A single histidine sits among the greasy side chains and asparagines of this binding site. It belongs to the target, the IIA subunit of a PTS glucitol/sorbitol transporter from Enterococcus, and the binder is a 64-residue minibinder. All structures and outcomes here come from computation, not experiment.

Target sequence: MIEAKIIEIGNAAYQPEDNMLILFGPKATAGLKPYAIIQEIPDRYGISLKEGDSLVLGEQTYTIEHVGRLAAKNLQEIAHTVLLFAPVPGEVNIPNGIYLFPYALPQLKAGDQIIYPGGVNHGA

Starting binder: LPLKDRWKKLKTFRGKKTEMAAVKAAATFIGENWKPGYEPYAEIEFDKKTKTWNATAYLAKELN

A model of the two together, with the target as the first chain:
């Protein structure tokens, strides 16, 4: 498992009508930070993602229903992904996204933990 | 060079019905087009005439 820490949550990161959260690393510029959850992932290159894996957001566990083809690379390189708390659409067009079940946004705060799948036990 | 002078405009997304729809377009585009040595940036604005949201995505070469 790969642990991340939420450093900051932008004041516009939660939108009542959207079922998504946008995550970025600490190098995100001021223009992006208001809309994002800023995370720090020391061992980010150990992240690997597949359908059926668990993703822990704070105290809530989610099951990955779909992984966009760029999701792992964006997390590994710049700690960036788009989390979608909605059913996988018939036409998926968010290549860096991760679709999660249950379909409800978590309530997160700075200091909360995110746990990604990965490490020695996941890829071997 | 100052950080602002090193930002390269990549694409503008127009006519989004919500602020987060514009942000989503920019964030998705940044994830698709990000390259090592660059930091992503986006500007989000509301167009009062059309009552829609626009997003412009940039990359900036990292200082160091």
């Amino acid at each position: 498992m790969i642990e991340a820490k939420i450093i900051e949550i932008g004041n516009a990161a939660y939108q009542p009508e959207d079922n998504m959260l946008i995550l970025f690393g600490p190098k995100a510029t001021a223009g992006l930070k208001p809309y994002a959850i800023i995370q720090e992932i020391p061992d980010r290159y150990g992240i690997s993602l597949k359908e059926g894996d668990s993703l822990v957001l704070g105290e809530q566990t989610y099951t990955i229903e779909h992984v966009g083809r760029l999701a792992a690379k964006n997390l590994q390189e710049i700690a960036h992904t788009v989390l979608l708390f909605a059913p996988v659409p018939g036409e998926v067009n968010i290549p860096n996204g991760i679709y999660l079940f249950p379909y409800a946004l978590p309530q997160l705060k700075a200091g909360d933990q995110i746990i990604y799948p990965g490490g020695v036990n996941h890829g071997a | 060079l100052p950080l602002k002078d090193r930002w390269k405009k990549l694409k503008t997304f127009r006519g989004k019905k919500t602020e987060m729809a514009a942000v989503k377009a920019a964030a998705t585009f940044i994830g698709e087009n990000w390259k090592p040595g660059y930091e992503p940036y986006a500007e989000i604005e509301f167009d009062k005439k059309t009552k829609t949201w626009n997003a412009t995505a940039y990359l900036a070469k990292e200082l160091n």

The binder meets the target mainly through helix 1 and strand 2. Each round makes one mutation in the binder and compares the result with the parent sequence, the best design so far.

Round 1. Does binding survive E32K intact?

Prediction: Yes, intact. On helix 1, lysine rests against the target's L70 and P95 just as glutamate does. Reversing the charge seems to matter little here, and the parent sequence keeps E32.

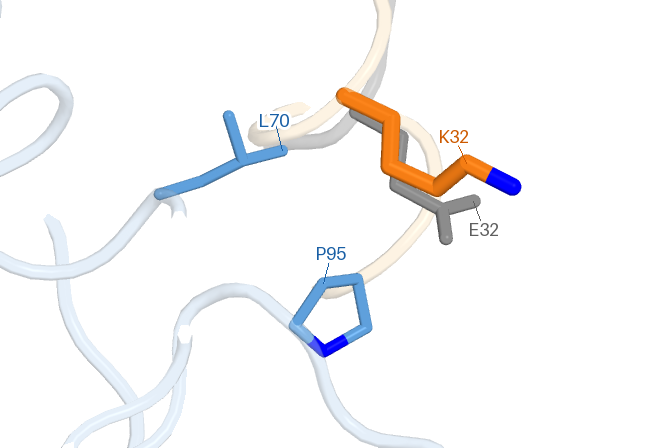
E32K beside the target's L70 and P95, with the old side chain gray, the new one orange and target residues blue. In every panel, a dashed line is a polar contact in that particular model; the description keeps to bonds found in a majority of the models.

Round 2. In which direction does E19D shift affinity?

Prediction: Neither; affinity is likely unchanged. The shorter acid on helix 1 still packs against and hydrogen-bonds to the target's Y35. It adds a hydrogen bond to the target's Q15, without evident benefit. E19 stays.

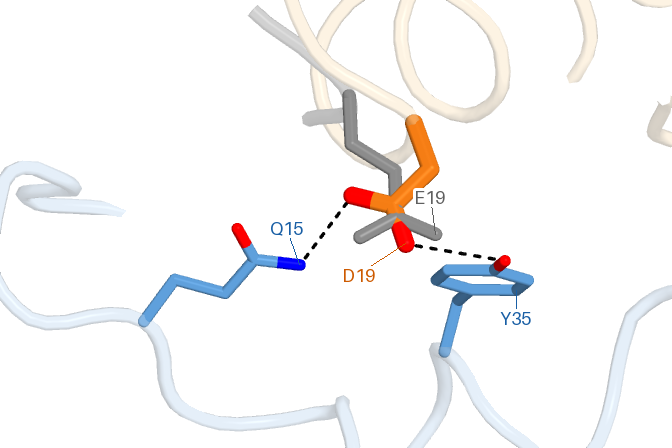
E19D with the target's Q15 and Y35.

Round 3. What happens to binding in the M20F variant?

Prediction: It likely stays put. Both side chains reach from helix 1 to the target's Q15, D18 and M20, so the ring finds no new partner. The binder keeps methionine.

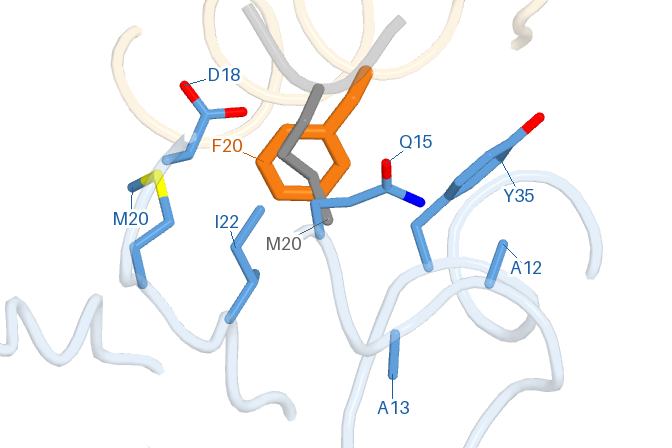
M20F near the target's Q15, D18 and M20.

Round 4. Does E32L hurt or help binding?

Prediction: Neither. Leucine holds on to the target's P95 but loses L70. Acidic, basic and hydrophobic side chains all fare alike here, so E32 remains.

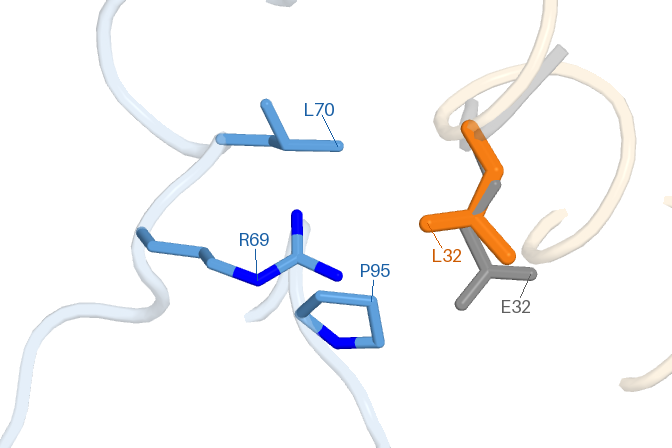
E32L with the target's R69, L70 and P95.

Round 5. Does binding survive I44M intact?

Prediction: Yes, it holds steady. Flexible methionine on strand 2 leans on the target's Y35 as branched isoleucine does, trading one hydrophobic contact for another. I44 is retained.

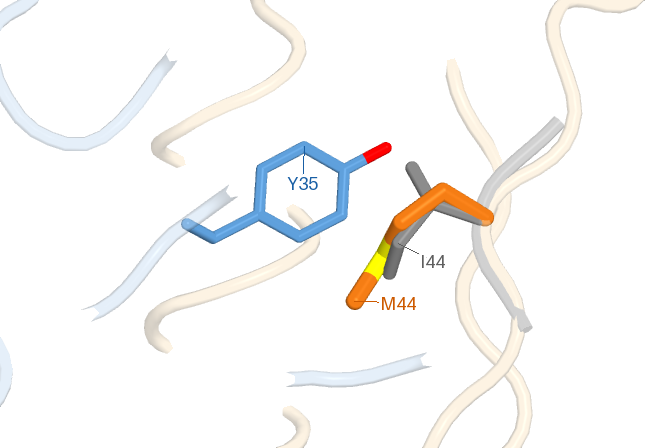
I44M beside the target's Y35.

Round 6. Which way does A42P move affinity?

Prediction: Affinity likely does not move. Proline often disturbs a strand, but at this spot in strand 2 it is compact enough to preserve alanine's contact with the target's L32. A42 stays.

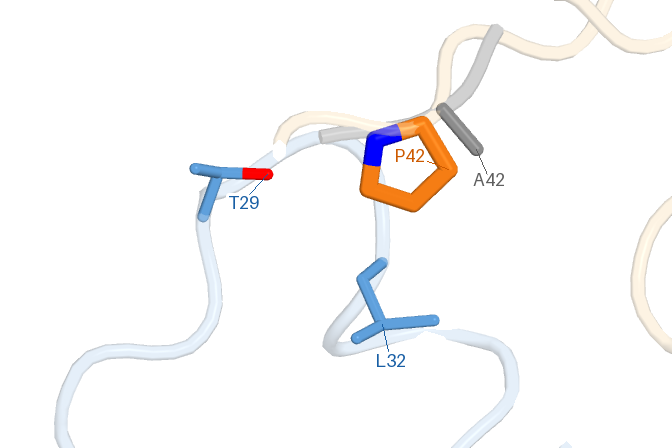
A42P with the target's T29 and L32.

Round 7. What happens to binding in the P40L variant?

Prediction: It likely goes up. Proline on strand 2 lies against the target's F24, whereas leucine only grazes the target's T29, so its own contacts do not explain the gain. Removing proline may let the strand settle differently, since the binder's I44 now reaches the target's L32. P40L enters the parent sequence.

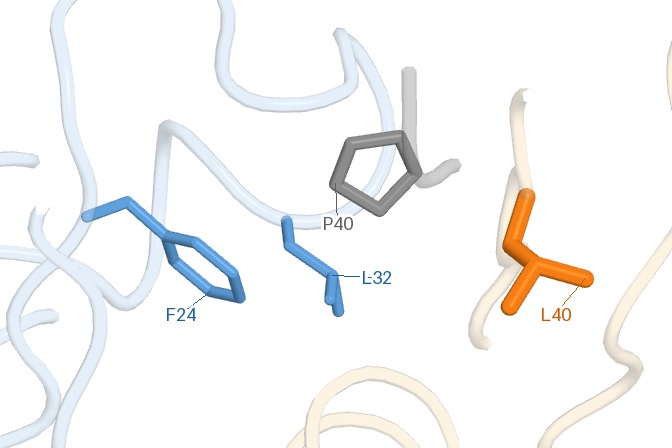
P40L with the target's F24 and L32.

Round 8. Does K24L hurt or help binding?

Prediction: It helps. Lysine on helix 1 lies against the target's M20 and I94. Leucine keeps both and adds V82, while the binder's T28 gains the target's P95. This hydrophobic patch probably prefers a side chain that fills it without bringing a charge. K24L is carried forward.

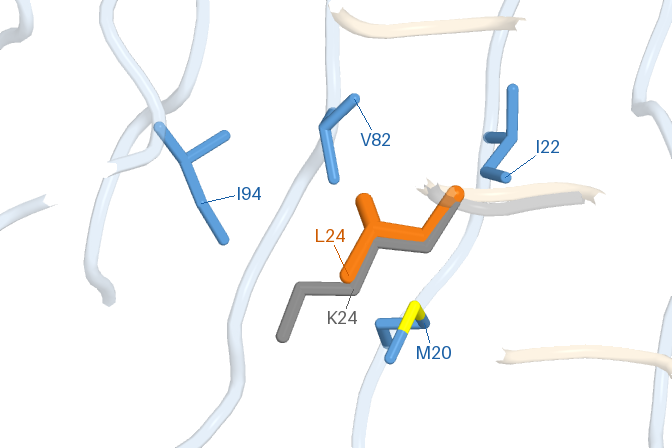
K24L among the target's M20, I22, V82 and I94.

Round 9. Does binding survive L24M intact?

Prediction: No, it weakens. Methionine still touches the target's M20 and I94 but misses V82, and the binder's Y41 loses the target's G31. Being hydrophobic is apparently not enough, and leucine's branched shape may fit better. L24 stays.

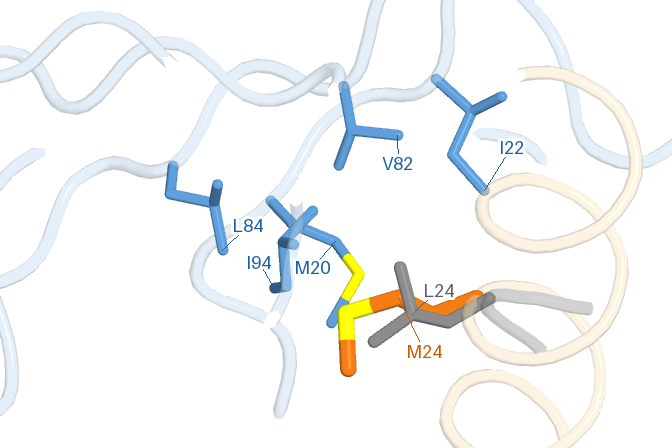
L24M among the target's M20, V82 and I94.

Round 10. In which direction does A27E shift affinity?

Prediction: Downward; affinity likely drops. Alanine on helix 1 nestles against the target's I22 and F24, with backbone hydrogen bonds to H80, the site's histidine, and to N96. Glutamate bonds to both polar residues and touches V82, but gives up I22, F24 and the backbone bond to N96. The binder's A26 and Y41 also lose contacts, suggesting that the longer side chain displaces the binder. A27 remains.

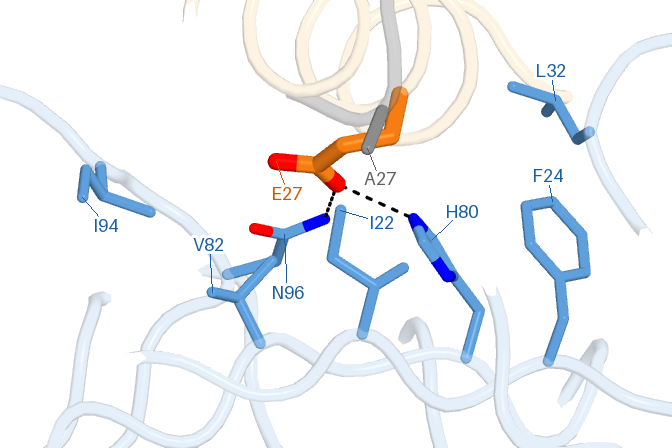
A27E with the target's I22, F24, H80, V82 and N96.

Round 11. What happens to binding in the Y41D variant?

Prediction: It likely rises. Tyrosine on strand 2 simply rests on the target's A30 and G31. Aspartate hydrogen-bonds to the backbone of both and packs against the target's T29. A short carboxylate is a good acceptor for exposed backbone NH groups, which plausibly explains the gain. Y41D joins the parent sequence.

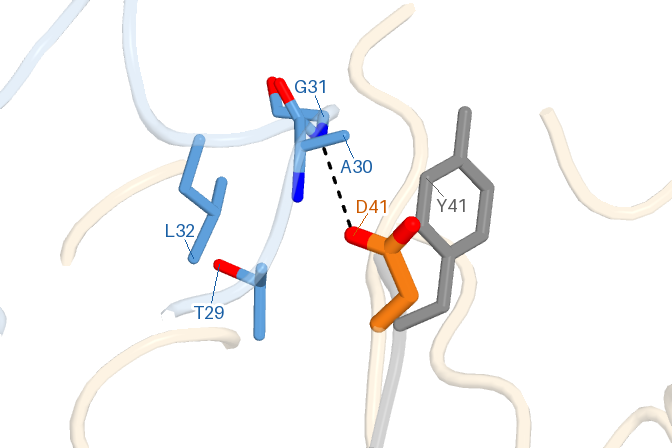
Y41D beside the target's T29, A30, G31 and L32.

Round 12. Does L3I hurt or help binding?

Prediction: Neither. This loop position near the binder's N-terminus makes no lasting contact with the target as leucine or as isoleucine. L3 is kept.

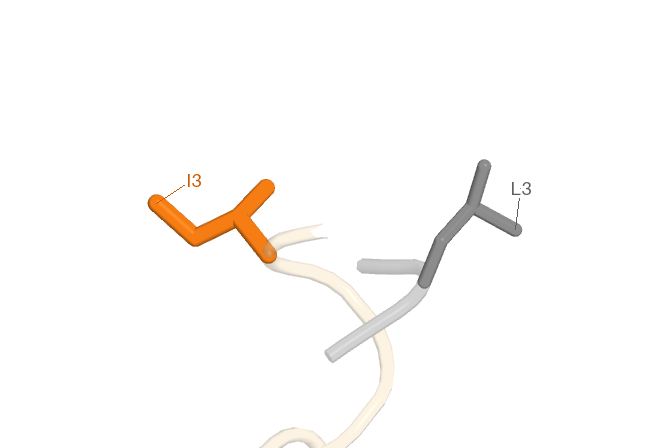
L3I, with the old binder laid onto the new pose and no target residue close enough to draw.

Round 13. Does binding survive G31T intact?

Prediction: No, it weakens sharply. The binder's glycine on helix 1 makes a backbone hydrogen bond to the target's N74. Threonine loses it and instead presses against and bonds to the target's H80. The binder's A27 gains the target's F24 but loses I22 and its backbone bond to H80, and the binder's A26 parts from the target's L32. The helix probably lies too close here to accommodate a branched side chain. Glycine stays.

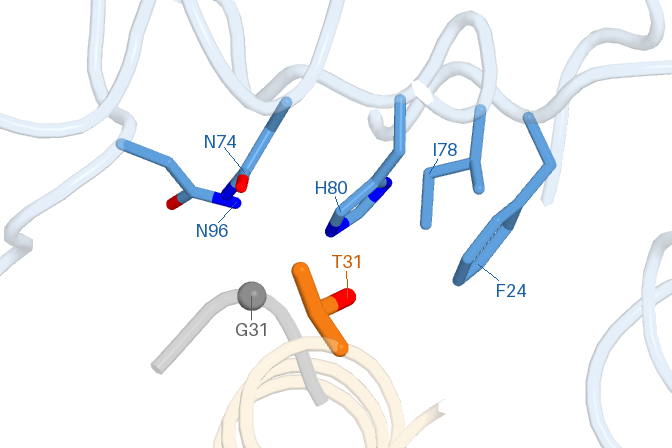
G31T with the target's F24, N74, I78, H80 and N96.

Round 14. Which way does L63E move affinity?

Prediction: Affinity is likely unchanged. Neither side chain at this loop position near the binder's C-terminus steadily touches the target, so the added charge has no partner there. L63 remains.

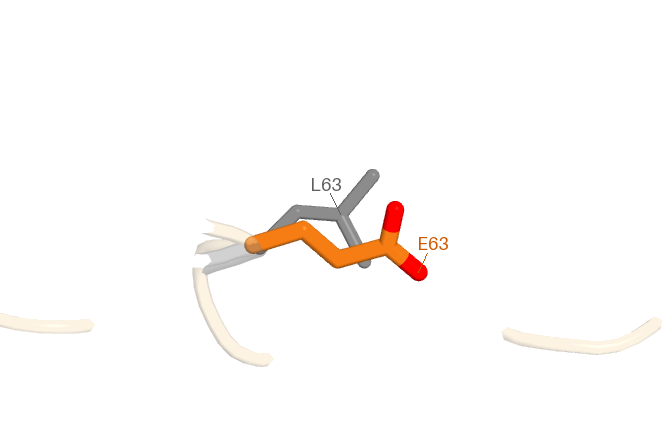
L63E, with no target residue close enough to draw.

Round 15. What happens to binding in the A27Q variant?

Prediction: It likely goes down. Glutamine touches the target's F24 and V82 and bonds to H80 and N96, but alanine's backbone bonds and I22 contact disappear. The binder's V23 and I30 lose the target's I22 and F24, respectively, and a new salt bridge from binder E32 to target R69 does not compensate. Since neutral glutamine and charged glutamate both do worse, size is the likelier problem. A27 stays.

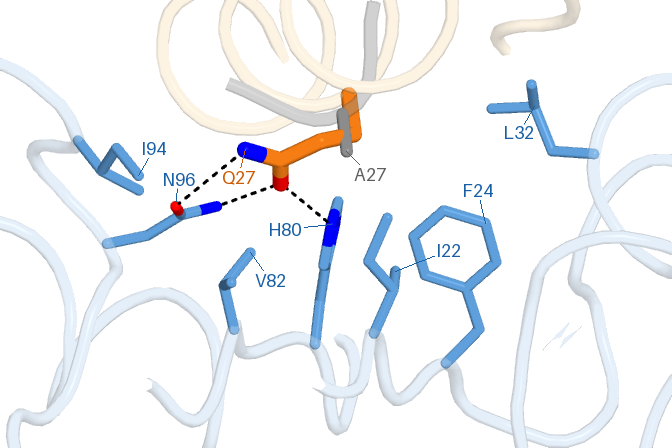
A27Q with the target's I22, F24, H80, V82 and N96.

Round 16. Does L24F hurt or help binding?

Prediction: It hurts. The ring reaches the same target residues as leucine: M20, V82 and I94. However, the binder's E19 loses a hydrogen bond to the target's Q15, the two chains' M20 residues separate, and the binder's T28 leaves the target's P95. The extra bulk may lift helix 1 away. Leucine is retained.

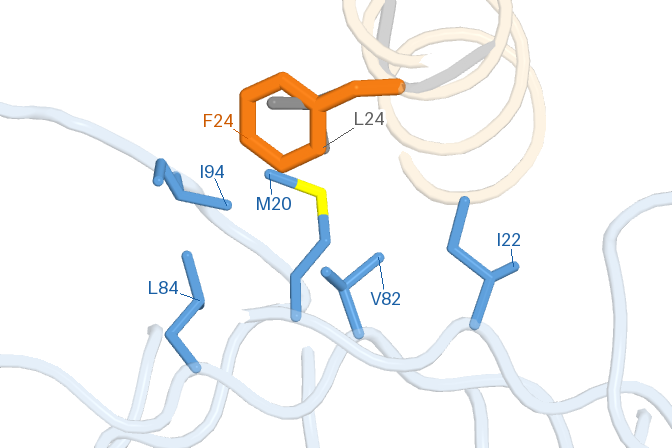
L24F among the target's M20, V82 and I94.

Round 17. Does binding survive A42I intact?

Prediction: No, it weakens. Isoleucine keeps the target's L32 and adds its G31, and the binder's L40 gains a backbone bond to the target's T29. Yet the binder's D41 loses its bond to the target's A30, the binder's A27 its bond to N96, and the binder's A26 its contact with L32. The space seems to admit alanine or proline but to be tight for isoleucine. A42 stays.

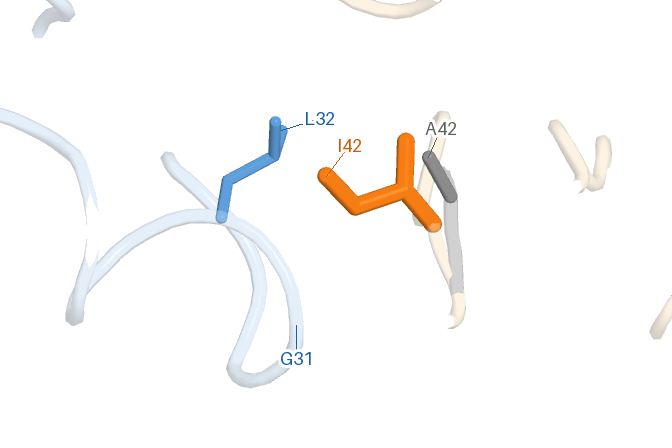
A42I with the target's G31 and L32.

The best design overall carries K24L, P40L and Y41D. It is predicted to bind far better than the starting binder, and its modelled interface is confident.

Final binder: LPLKDRWKKLKTFRGKKTEMAAVLAAATFIGENWKPGYELDAEIEFDKKTKTWNATAYLAKELN

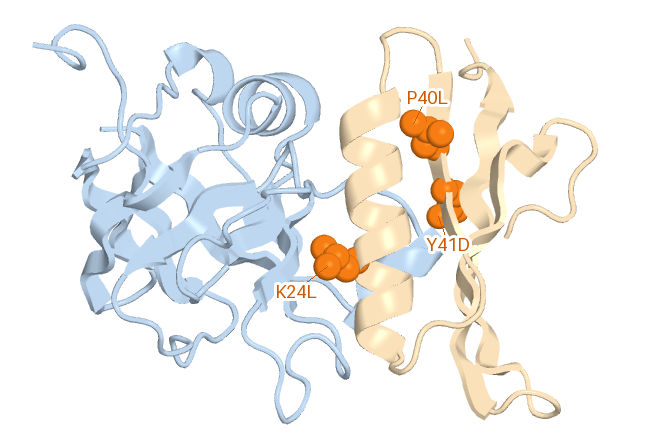
The final complex, with the target pale blue, the binder pale orange and the side chains that differ from the start as orange spheres.

The predictions favor a binder whose helix lies close against this target. That means glycine at binder position 31 and alanine at 27, allowing backbone hydrogen bonds to the target's N74, H80 and N96. The larger side chains tried there are best avoided, even though they form hydrogen bonds of their own. At binder position 24, the target's M20, V82 and I94 favor leucine over lysine, methionine or phenylalanine.

Along the binder's strand, the predictions favor leucine over proline at 40, aspartate at 41 to meet the target's A30 and G31 backbone, and a compact residue rather than isoleucine at 42. Binder positions 19, 20, 32 and 44 touch the target but tolerate the alternatives tried. The binder's V23, I30 and W34 add hydrophobic packing that remains untested. Throughout, a new contact is expected to help only if the close fit around it survives.